# Nanobody variants against Ubc12

The target is the NEDD8-conjugating enzyme Ubc12 from Xenopus laevis: MIKLFSLKQQKKEEESAGGTKGSSKKASAAQLRIQKDITELNLPKTCEIEFSDHDDLLNFKLVICPDEGFYKGGKFVFSFKVGQGYPHDPPKVKCETMVYHPNIDLEGNVCLNILREDWKPVLTINSIIYGLQYLFLEPNPEDPLNKEAAEVLQNNRRLFEQNVQRSMRGGYIGSTYFERCLK

The starting nanobody, numbered sequentially, is: QLQLVESGGGLVQPGGSLRLSCEASGFTVSDYSMYWYRQAPGKQRELVAFIFPIGVTGYADSVKGRFTISRDNAKNTVYLQMNSLRPEDTAIYYCAKGGGITESGDGYWGKGTPVTVSS

Structure prediction before any mutation:
């Protein structure tokens, strides 16, 4: 696990050394853009980015630990896979944590408008992170990916809160078992 | 009915400033992504700036540092402050409504306001 601060320090040292530029590998447009996006990140305090390989910026994890709202105390992991079409194509983003949420289905698909029809090349990884964080602050029962969770939120807010808490502790909501995901 | 009415365009000298306004009706601007696009004669329409529902903003590289998008929720209005204008900023500027955080956009656009930067 490589933290964002350590990665930024390594990239600054490589740039200053100049000798690392002697490598024969040519970075793709996607690699250059993702490197810029990562070095310019300004994360909310509830968010942390993890890299498994400091030379692979195209694949990384985002950890969100909400400190308010229904999901307070949870730990949610998202995988980012940045393709060679970036930034003209958005990254592929999946929720790896099983969550009871109207806008995230049980397969980890995420309903976030800027990840599909509203993606613009001017958007950055930081834009996506703010969007993902917002889903935990304001789950939306309109046009849901998880209809059962959305109906509960819409009709019985207290039951929704109980279901979220039970799912995060580890337990059944109806016939579906949710694994514990507390911080 | 949804409406977007742009205003504030005009003729300005290079280095000058203009403030564009986009007054919305039929929806609340703070619930949706709001965009400024521009289209110069013979060019494709290009994104200039956006403001996300939670207030995050972004800009095309060509205008970064010179243009600022903002909104006034009480007036249901989005602004584009354009400073240090250049002849290549000459275009018709369009306000557009995007989707909500999770809702698809309907692709609604205003009629545009022309901006000419010329000495």
């Amino acid at each position: 696990m490589i933290k964002l601060f350590s990665l930024k320090q390594q990239k600054k040292e490589e740039e200053s050394a100049g000798g690392t530029k002697g490598s024969s590998k040519k970075a793709s447009a996607a690699q250059l853009r993702i490197q810029k996006d990562i070095t310019e990140l300004n994360l909310p305090k509830t968010c942390e980015i993890e890299f498994s390989d400091h030379d692979d910026l195209l694949n990384f994890k985002l950890v969100i630990c909400p400190d308010e709202g229904f999901y307070k105390g949870g730990k949610f992991v998202f995988s980012f896979k940045v393709g060679q079409g970036y930034p003209h194509d958005p990254p592929k983003v999946k929720c790896e944590t099983m969550v009871y949420h109207p806008n995230i289905d049980l397969e980890g698909n995420v309903c976030l408008n800027i990840l599909r029809e509203d993606w613009k090349p001017v958007l950055t990884i930081n834009s996506i992170i703010y969007g993902l964080q917002y889903l935990f602050l304001e789950p939306n029962p309109e046009d849901p990916l998880n209809k059962e969770a959305a109906e509960v939120l819409q009709n019985n807010r207290r039951l929704f809160e109980q279901n979220v808490q039970r799912s995060m502790r580890g337990g059944y909501i109806g016939s579906t078992y949710f694994e514990r995901c507390l911080k | 009915q949804l409406q977007l009415v742009e205003s504030g365009g005009g003729l300005v000298q290079p280095g000058g400033s203009l403030r564009l306004s986009c007054e919305a009706s039929g929806f609340t601007v703070s619930d949706y992504s709001m965009y400024w696009y521009r289209q110069a004669p013979g060019k494709q329409r290009e994104l200039v700036a956006f403001i996300f529902p939670i207030g995050v903003t972004g800009y095309a590289d060509s205008v970064k540092g010179r243009f600022t998008i903002s909104r006034d929720n009480a007036k249901n209005t989005v602004y584009l402050q354009m400073n240090s204008l250049r002849p290549e900023d000459t275009a018709i500027y369009y306000c557009a409504k995007g989707g909500g955080i999770t809702e698809s956009g309907d692709g609604y656009w205003g009629k545009g306001t022309p901006v000419t930067v010329s000495s």

Nothing here is measured; all structures and effects on binding are computed predictions.

## 1. p.Ser104Pro

What does p.Ser104Pro do to the predicted strength of the complex? Nothing notable. In the binder's CDR3, Ser104 hydrogen-bonds to target Glu117, whereas proline has no hydroxyl and only grazes that loop. The bond seems dispensable, though new contacts with target Lys120 and Asn113 may compensate. The starting design remains our reference.

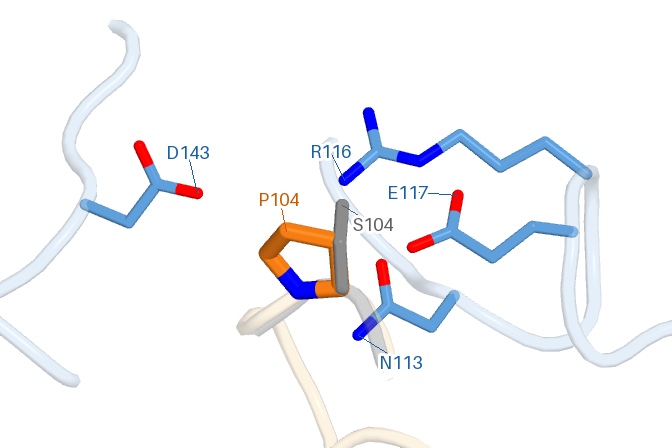
The p.Ser104Pro edit, with the old side chain gray, the new one orange, and target Asn113, Arg116, Glu117 and Asp143 blue. Dashes in these pictures mark polar contacts in a single prediction; the text counts only contacts that most of the models share.

## 2. p.Ile54Phe

What's the verdict on p.Ile54Phe? Favorable: stronger predicted binding. In CDR2, Ile54 rests against Tyr130 and Tyr134 on a target helix, and phenylalanine also reaches Gly131 there. Glycine leaves room on a helix surface, which a flat ring plausibly fills. This variant becomes the reference.

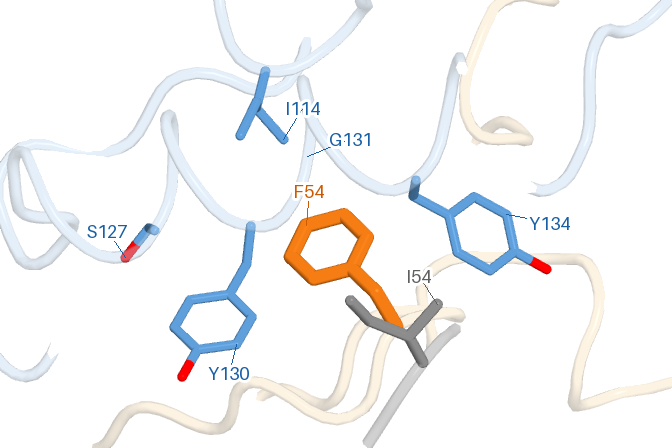
The p.Ile54Phe edit beside target Tyr130, Gly131 and Tyr134.

## 3. p.Phe52Leu/p.Gly107Glu

Would swapping the reference for p.Phe52Leu/p.Gly107Glu improve our hit? Yes, the predicted improvement is large. In CDR2, leucine keeps phenylalanine's hydrophobic partners, target Ile114 and Leu123, with less bulk. In CDR3, where Gly107 has no lasting contact, glutamate forms a salt bridge with target Lys120. Either edit could help, and both carry forward.

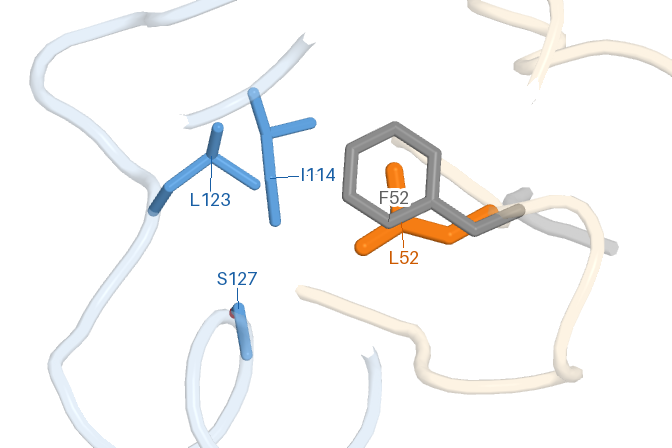
The p.Phe52Leu edit beside target Ile114, Leu123 and Ser127.

## 4. p.Phe54Ile/p.Gly100Ser

What does p.Phe54Ile/p.Gly100Ser do to the modelled complex? Weakens it greatly. Binder position 54 loses target Gly131. Serine preserves Gly100's backbone hydrogen bond to target Asn113, but nearby binder Thr102 loses its packing against target Asn103 and Cys111. The missing ring, a less flexible CDR3, or both may be responsible.

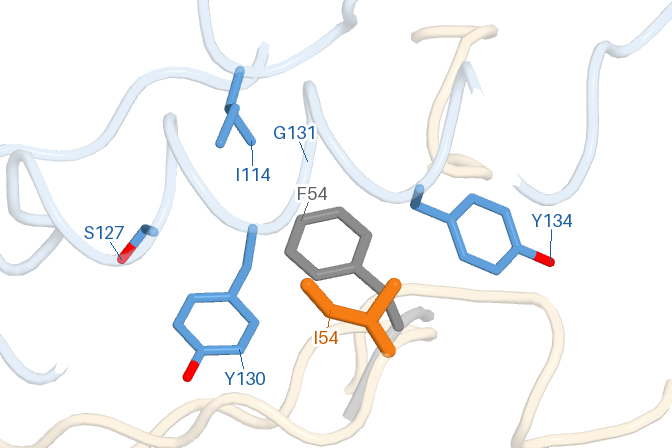
The p.Phe54Ile edit with target Tyr130, Gly131 and Tyr134.

## 5. p.Leu52Phe/p.Thr102His

What's the verdict on p.Leu52Phe/p.Thr102His? Unfavorable: much weaker predicted binding. Binder position 52 keeps its partners. Histidine retains threonine's contacts with target Cys111 and Asn140, but loses target Asn103 and a backbone hydrogen bond to target Arg116. Rigid rings may fit these sites poorly, though we cannot divide the blame here.

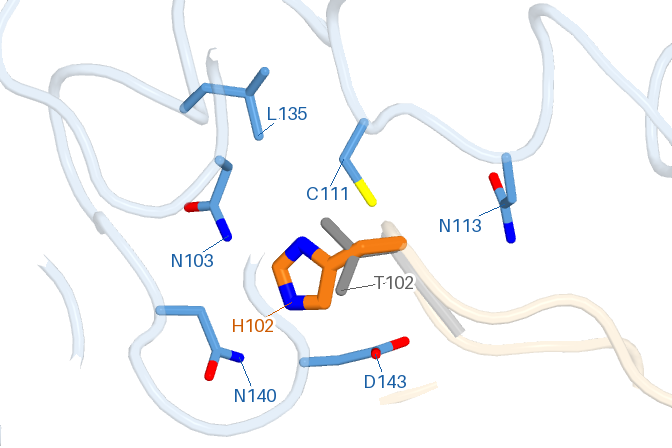
The p.Thr102His edit among target Asn103, Cys111 and Asn140.

## 6. p.Leu52Phe

Would p.Leu52Phe alone improve our hit? No, it is a predicted setback. Both side chains touch target Ile114 and Leu123, but with the ring, binder Gly99 loses its backbone hydrogen bond to target Asp118. Leucine probably fits with less disturbance to CDR3. The penalty is smaller than in variant 5, suggesting that histidine carries its own cost.

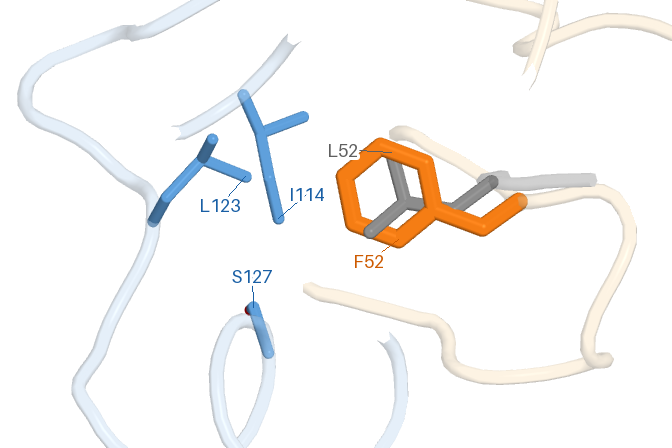
The p.Leu52Phe edit with target Ile114, Leu123 and Ser127.

## 7. p.Leu52Ile/p.Glu103Tyr

What does p.Leu52Ile/p.Glu103Tyr do to predicted affinity? Lowers it sharply. Isoleucine, branching closer to the backbone than leucine, keeps target Leu123 but loses target Ile114. In CDR3, tyrosine adds contact with target Asp143, while binder Gly100 loses its bond to target Asn113. Shape at position 52 may matter, but neither edit is isolated.

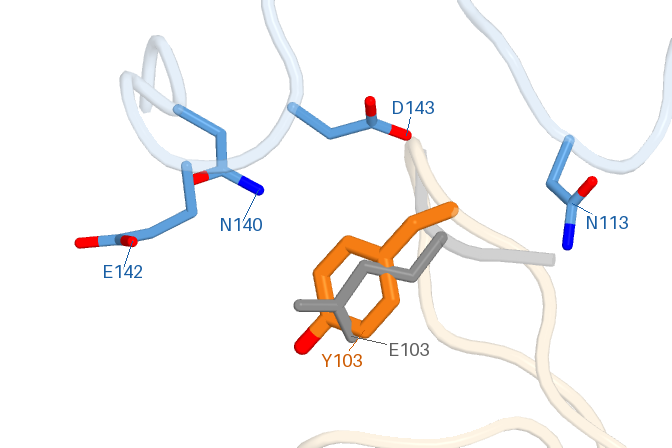
The p.Glu103Tyr edit near target Asn113, Glu142 and Asp143.

## 8. p.Ser104Leu

What's the verdict on p.Ser104Leu? Indifferent: no real change in predicted binding. Serine lies against target Glu117, while leucine leans on target Asn113 instead. This polar loop seems to offer little reward for a hydrophobic side chain, and the reference keeps serine.

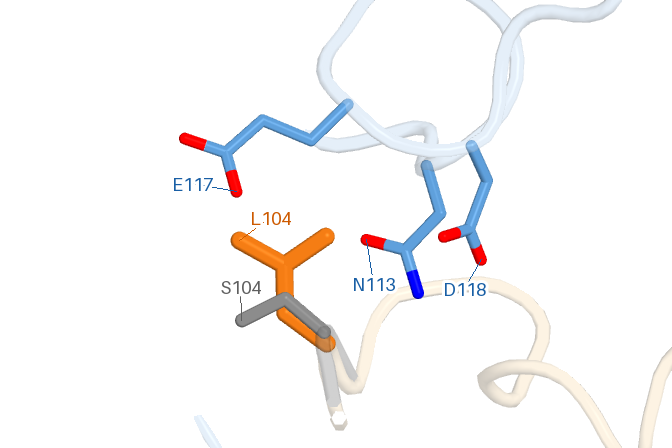
The p.Ser104Leu edit near target Asn113, Glu117 and Asp118.

## 9. p.Glu103Ile

Would p.Glu103Ile give us a better binder? No, the prediction is a lateral move. Both residues hydrogen-bond to target Asn113 through the backbone, which may explain why the side chain matters so little. Binder Gly99 loses its bond to target Asp118 without evident cost, so that bond alone is unlikely to explain variant 6.

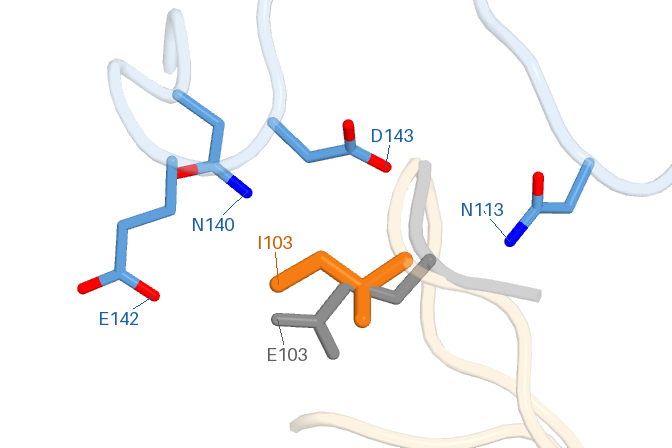
The p.Glu103Ile edit with target Asn113, Glu142 and Asp143.

## 10. p.Phe54Ser/p.Glu103Ile

What does p.Phe54Ser/p.Glu103Ile do to the computed strength of the complex? Very little. Serine still meets target Tyr130 and Tyr134 but misses Gly131 between them, and isoleucine here lacks the backbone bond to target Asn113. Binder Ile101 gains contact with target Leu112, yet the contacts do not clearly explain why the losses are tolerated. Neither edit is kept.

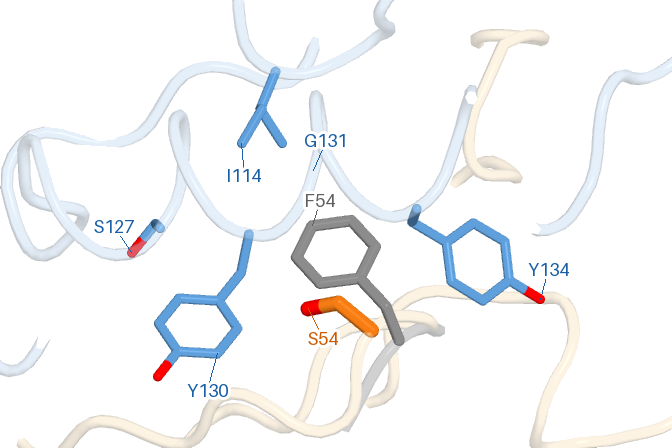
The p.Phe54Ser edit beside target Tyr130, Gly131 and Tyr134.

## 11. p.Thr102Gln

What's the verdict on p.Thr102Gln? Favorable: tighter binding is expected. Like threonine, glutamine touches target Asn103 and Cys111 and hydrogen-bonds to target Asn140. It also packs against Asn140, and its backbone bond moves from target Arg116 to Asn113. A longer, flexible amide seems to suit this largely polar site. This variant becomes the reference.

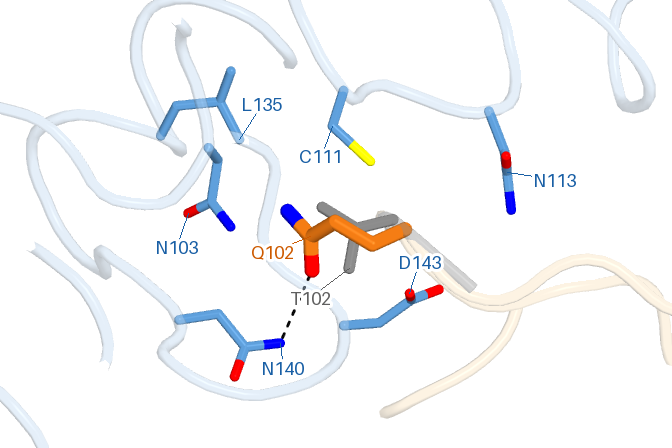
The p.Thr102Gln edit among target Asn103, Cys111, Asn113 and Asn140.

## 12. p.Phe50Tyr/p.Val56Ser

Would p.Phe50Tyr/p.Val56Ser, both in CDR2, improve our hit? No, predicted binding falls. Tyrosine keeps the ring against target Val122 and Leu123 and adds a hydrogen bond to target Ser127. Serine gives up most of valine's contact with target Ser127 and Tyr130. Lost hydrophobic packing may outweigh the new bond, or burying tyrosine's hydroxyl may itself be costly.

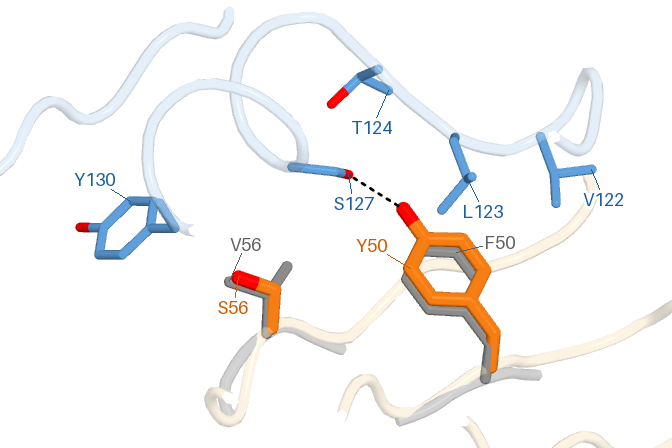
The p.Phe50Tyr/p.Val56Ser edits with target Val122, Leu123, Ser127 and Tyr130.

## 13. p.Tyr35Gln/p.Phe54Leu

What does p.Tyr35Gln/p.Phe54Leu do to predicted binding? Weakens it severely. In the reference, Tyr35 of CDR1 lies against target Lys120, and binder Phe54 covers the target helix. The variant cannot be placed reliably on the target, so its contacts are unknown. Removing both rings may take away support at separate patches.

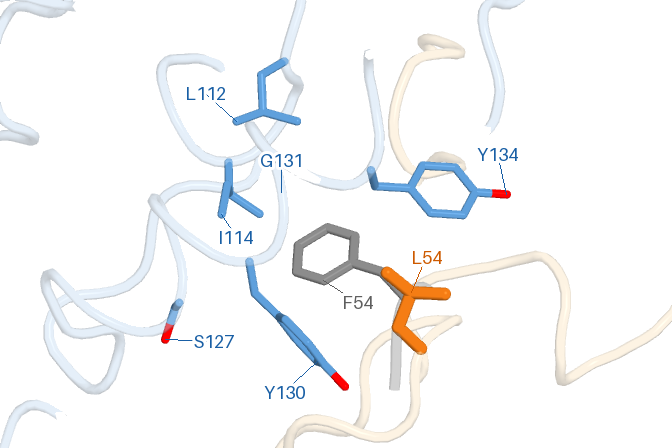
The p.Phe54Leu edit with target Tyr130, Gly131 and Tyr134.

## 14. p.Phe54Ser

What's the verdict on p.Phe54Ser alone? Unfavorable: far weaker computed binding. Serine again misses target Gly131, and the hydrogen bonds from binder Tyr37 to target Lys120 and binder Gly99 to target Asp118 disappear. Variant 10 tolerates this serine alongside binder Thr102 and Ile103, so the ring's value appears to depend on the CDR3 sequence.

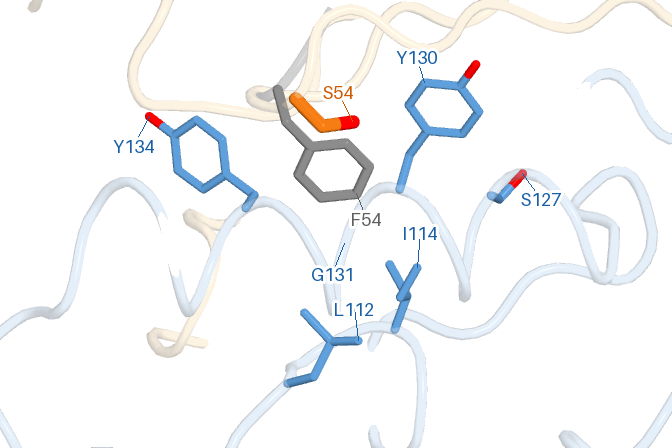
The p.Phe54Ser edit near target Leu112, Tyr130, Gly131 and Tyr134.

## 15. p.Gln102Ser

Would p.Gln102Ser improve on the reference? No, it is a step back in modelled binding. Glutamine's contacts with target Asn103, Cys111, Asn113 and Asn140 give way to a backbone hydrogen bond to target Arg116. Serine is probably too short to fill the site.

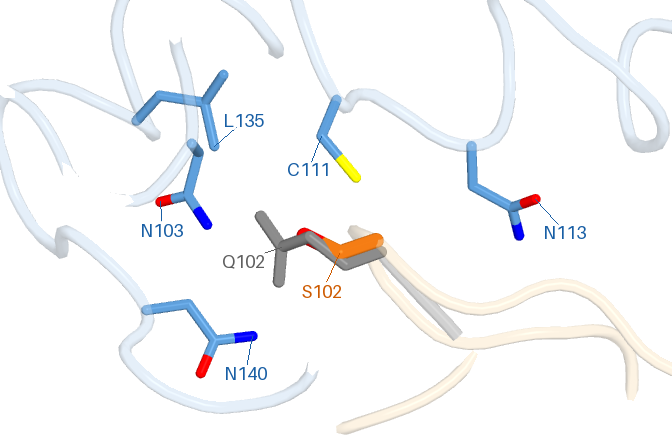
The p.Gln102Ser edit among target Asn103, Cys111 and Asn140.

## 16. p.Leu52Tyr/p.Glu103Gln

What does p.Leu52Tyr/p.Glu103Gln do to the predicted complex? Weakens it greatly. Tyrosine keeps target Ile114 and Leu123, but glutamine loses the backbone bond to target Asn113. Binder Lys64 trades a like-charged neighbor, target Lys36, for a salt bridge with target Glu40, without rescuing the variant. An awkward ring at position 52 would agree with variant 6, though either edit could contribute.

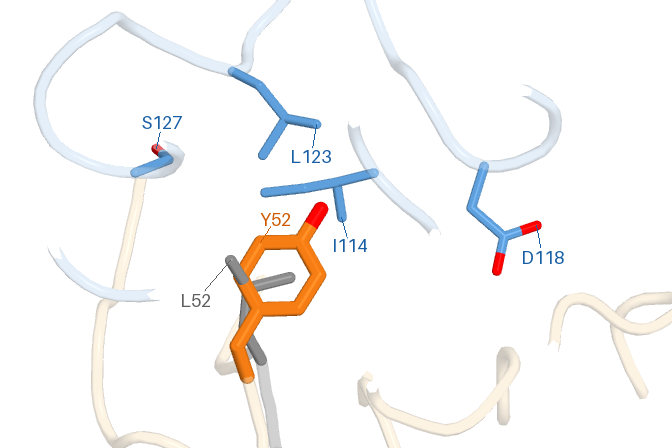
The p.Leu52Tyr edit beside target Ile114, Asp118 and Leu123.

## 17. p.Ser104Met

What's the verdict on p.Ser104Met? Indifferent: predicted binding is about level. Methionine gives up serine's hydrogen bond to target Glu117 and lies along target Arg116 and Glu117. As with proline and leucine, this position shows little preference, and the reference stands.

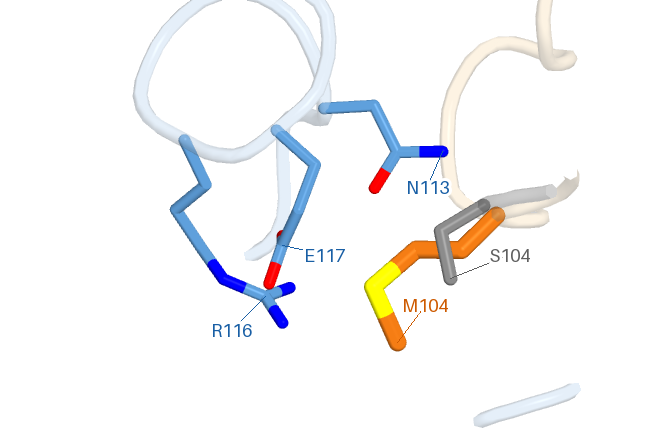
The p.Ser104Met edit near target Asn113, Arg116 and Glu117.

## 18. p.Gln102Ser/p.Glu103Ile

Would p.Gln102Ser/p.Glu103Ile improve our hit? No, weaker binding is expected. This time serine reaches target Cys111 and Asn140, but still misses target Asn103. Isoleucine keeps the backbone bond to target Asn113 and adds contact with target Glu142. Since serine alone is also a setback, the shorter side chain at position 102 is the likelier cause.

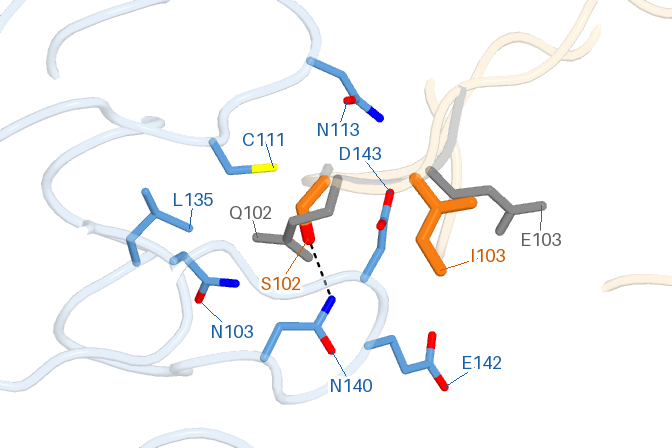
The p.Gln102Ser/p.Glu103Ile edits with target Asn103, Cys111, Asn140 and Glu142.

## What does Ubc12 want from a binder?

Variant 11 ranks best overall, carrying p.Phe52Leu/p.Ile54Phe/p.Thr102Gln/p.Gly107Glu. Its interface is modelled with confidence, and it is predicted to bind far better than the start.

Its sequence is: QLQLVESGGGLVQPGGSLRLSCEASGFTVSDYSMYWYRQAPGKQRELVAFILPFGVTGYADSVKGRFTISRDNAKNTVYLQMNSLRPEDTAIYYCAKGGGIQESGDEYWGKGTPVTVSS

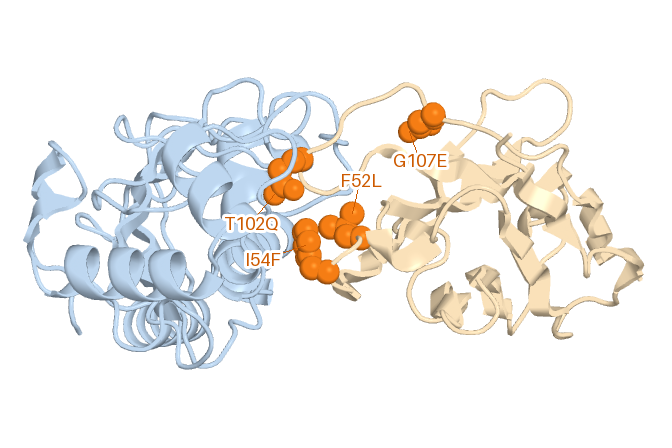
The whole final complex, with the target pale blue, the binder pale orange, and side chains that differ from the start as orange spheres.

In CDR2, the predictions favor hydrophobic side chains of particular shapes: Leu52 against target Ile114 and Leu123, and Phe54 across target Tyr130, Gly131 and Tyr134. In CDR3, they favor the long, polar Gln102 reaching target Asn103, Cys111 and Asn140, while the loop's backbone bonds to target Asn113.

With less certainty, because the evidence comes from paired edits, they favor an acidic Glu107 and aromatic Tyr35 on the binder beside target Lys120, and keeping binder Phe50 and Val56 nonpolar and Gly100 small. Binder position 104 tolerates varied side chains, and 103 accepts isoleucine.

The predictions argue against an aromatic ring at binder position 52, serine or probably histidine at 102 and, in most backgrounds tried, giving up the ring at 54.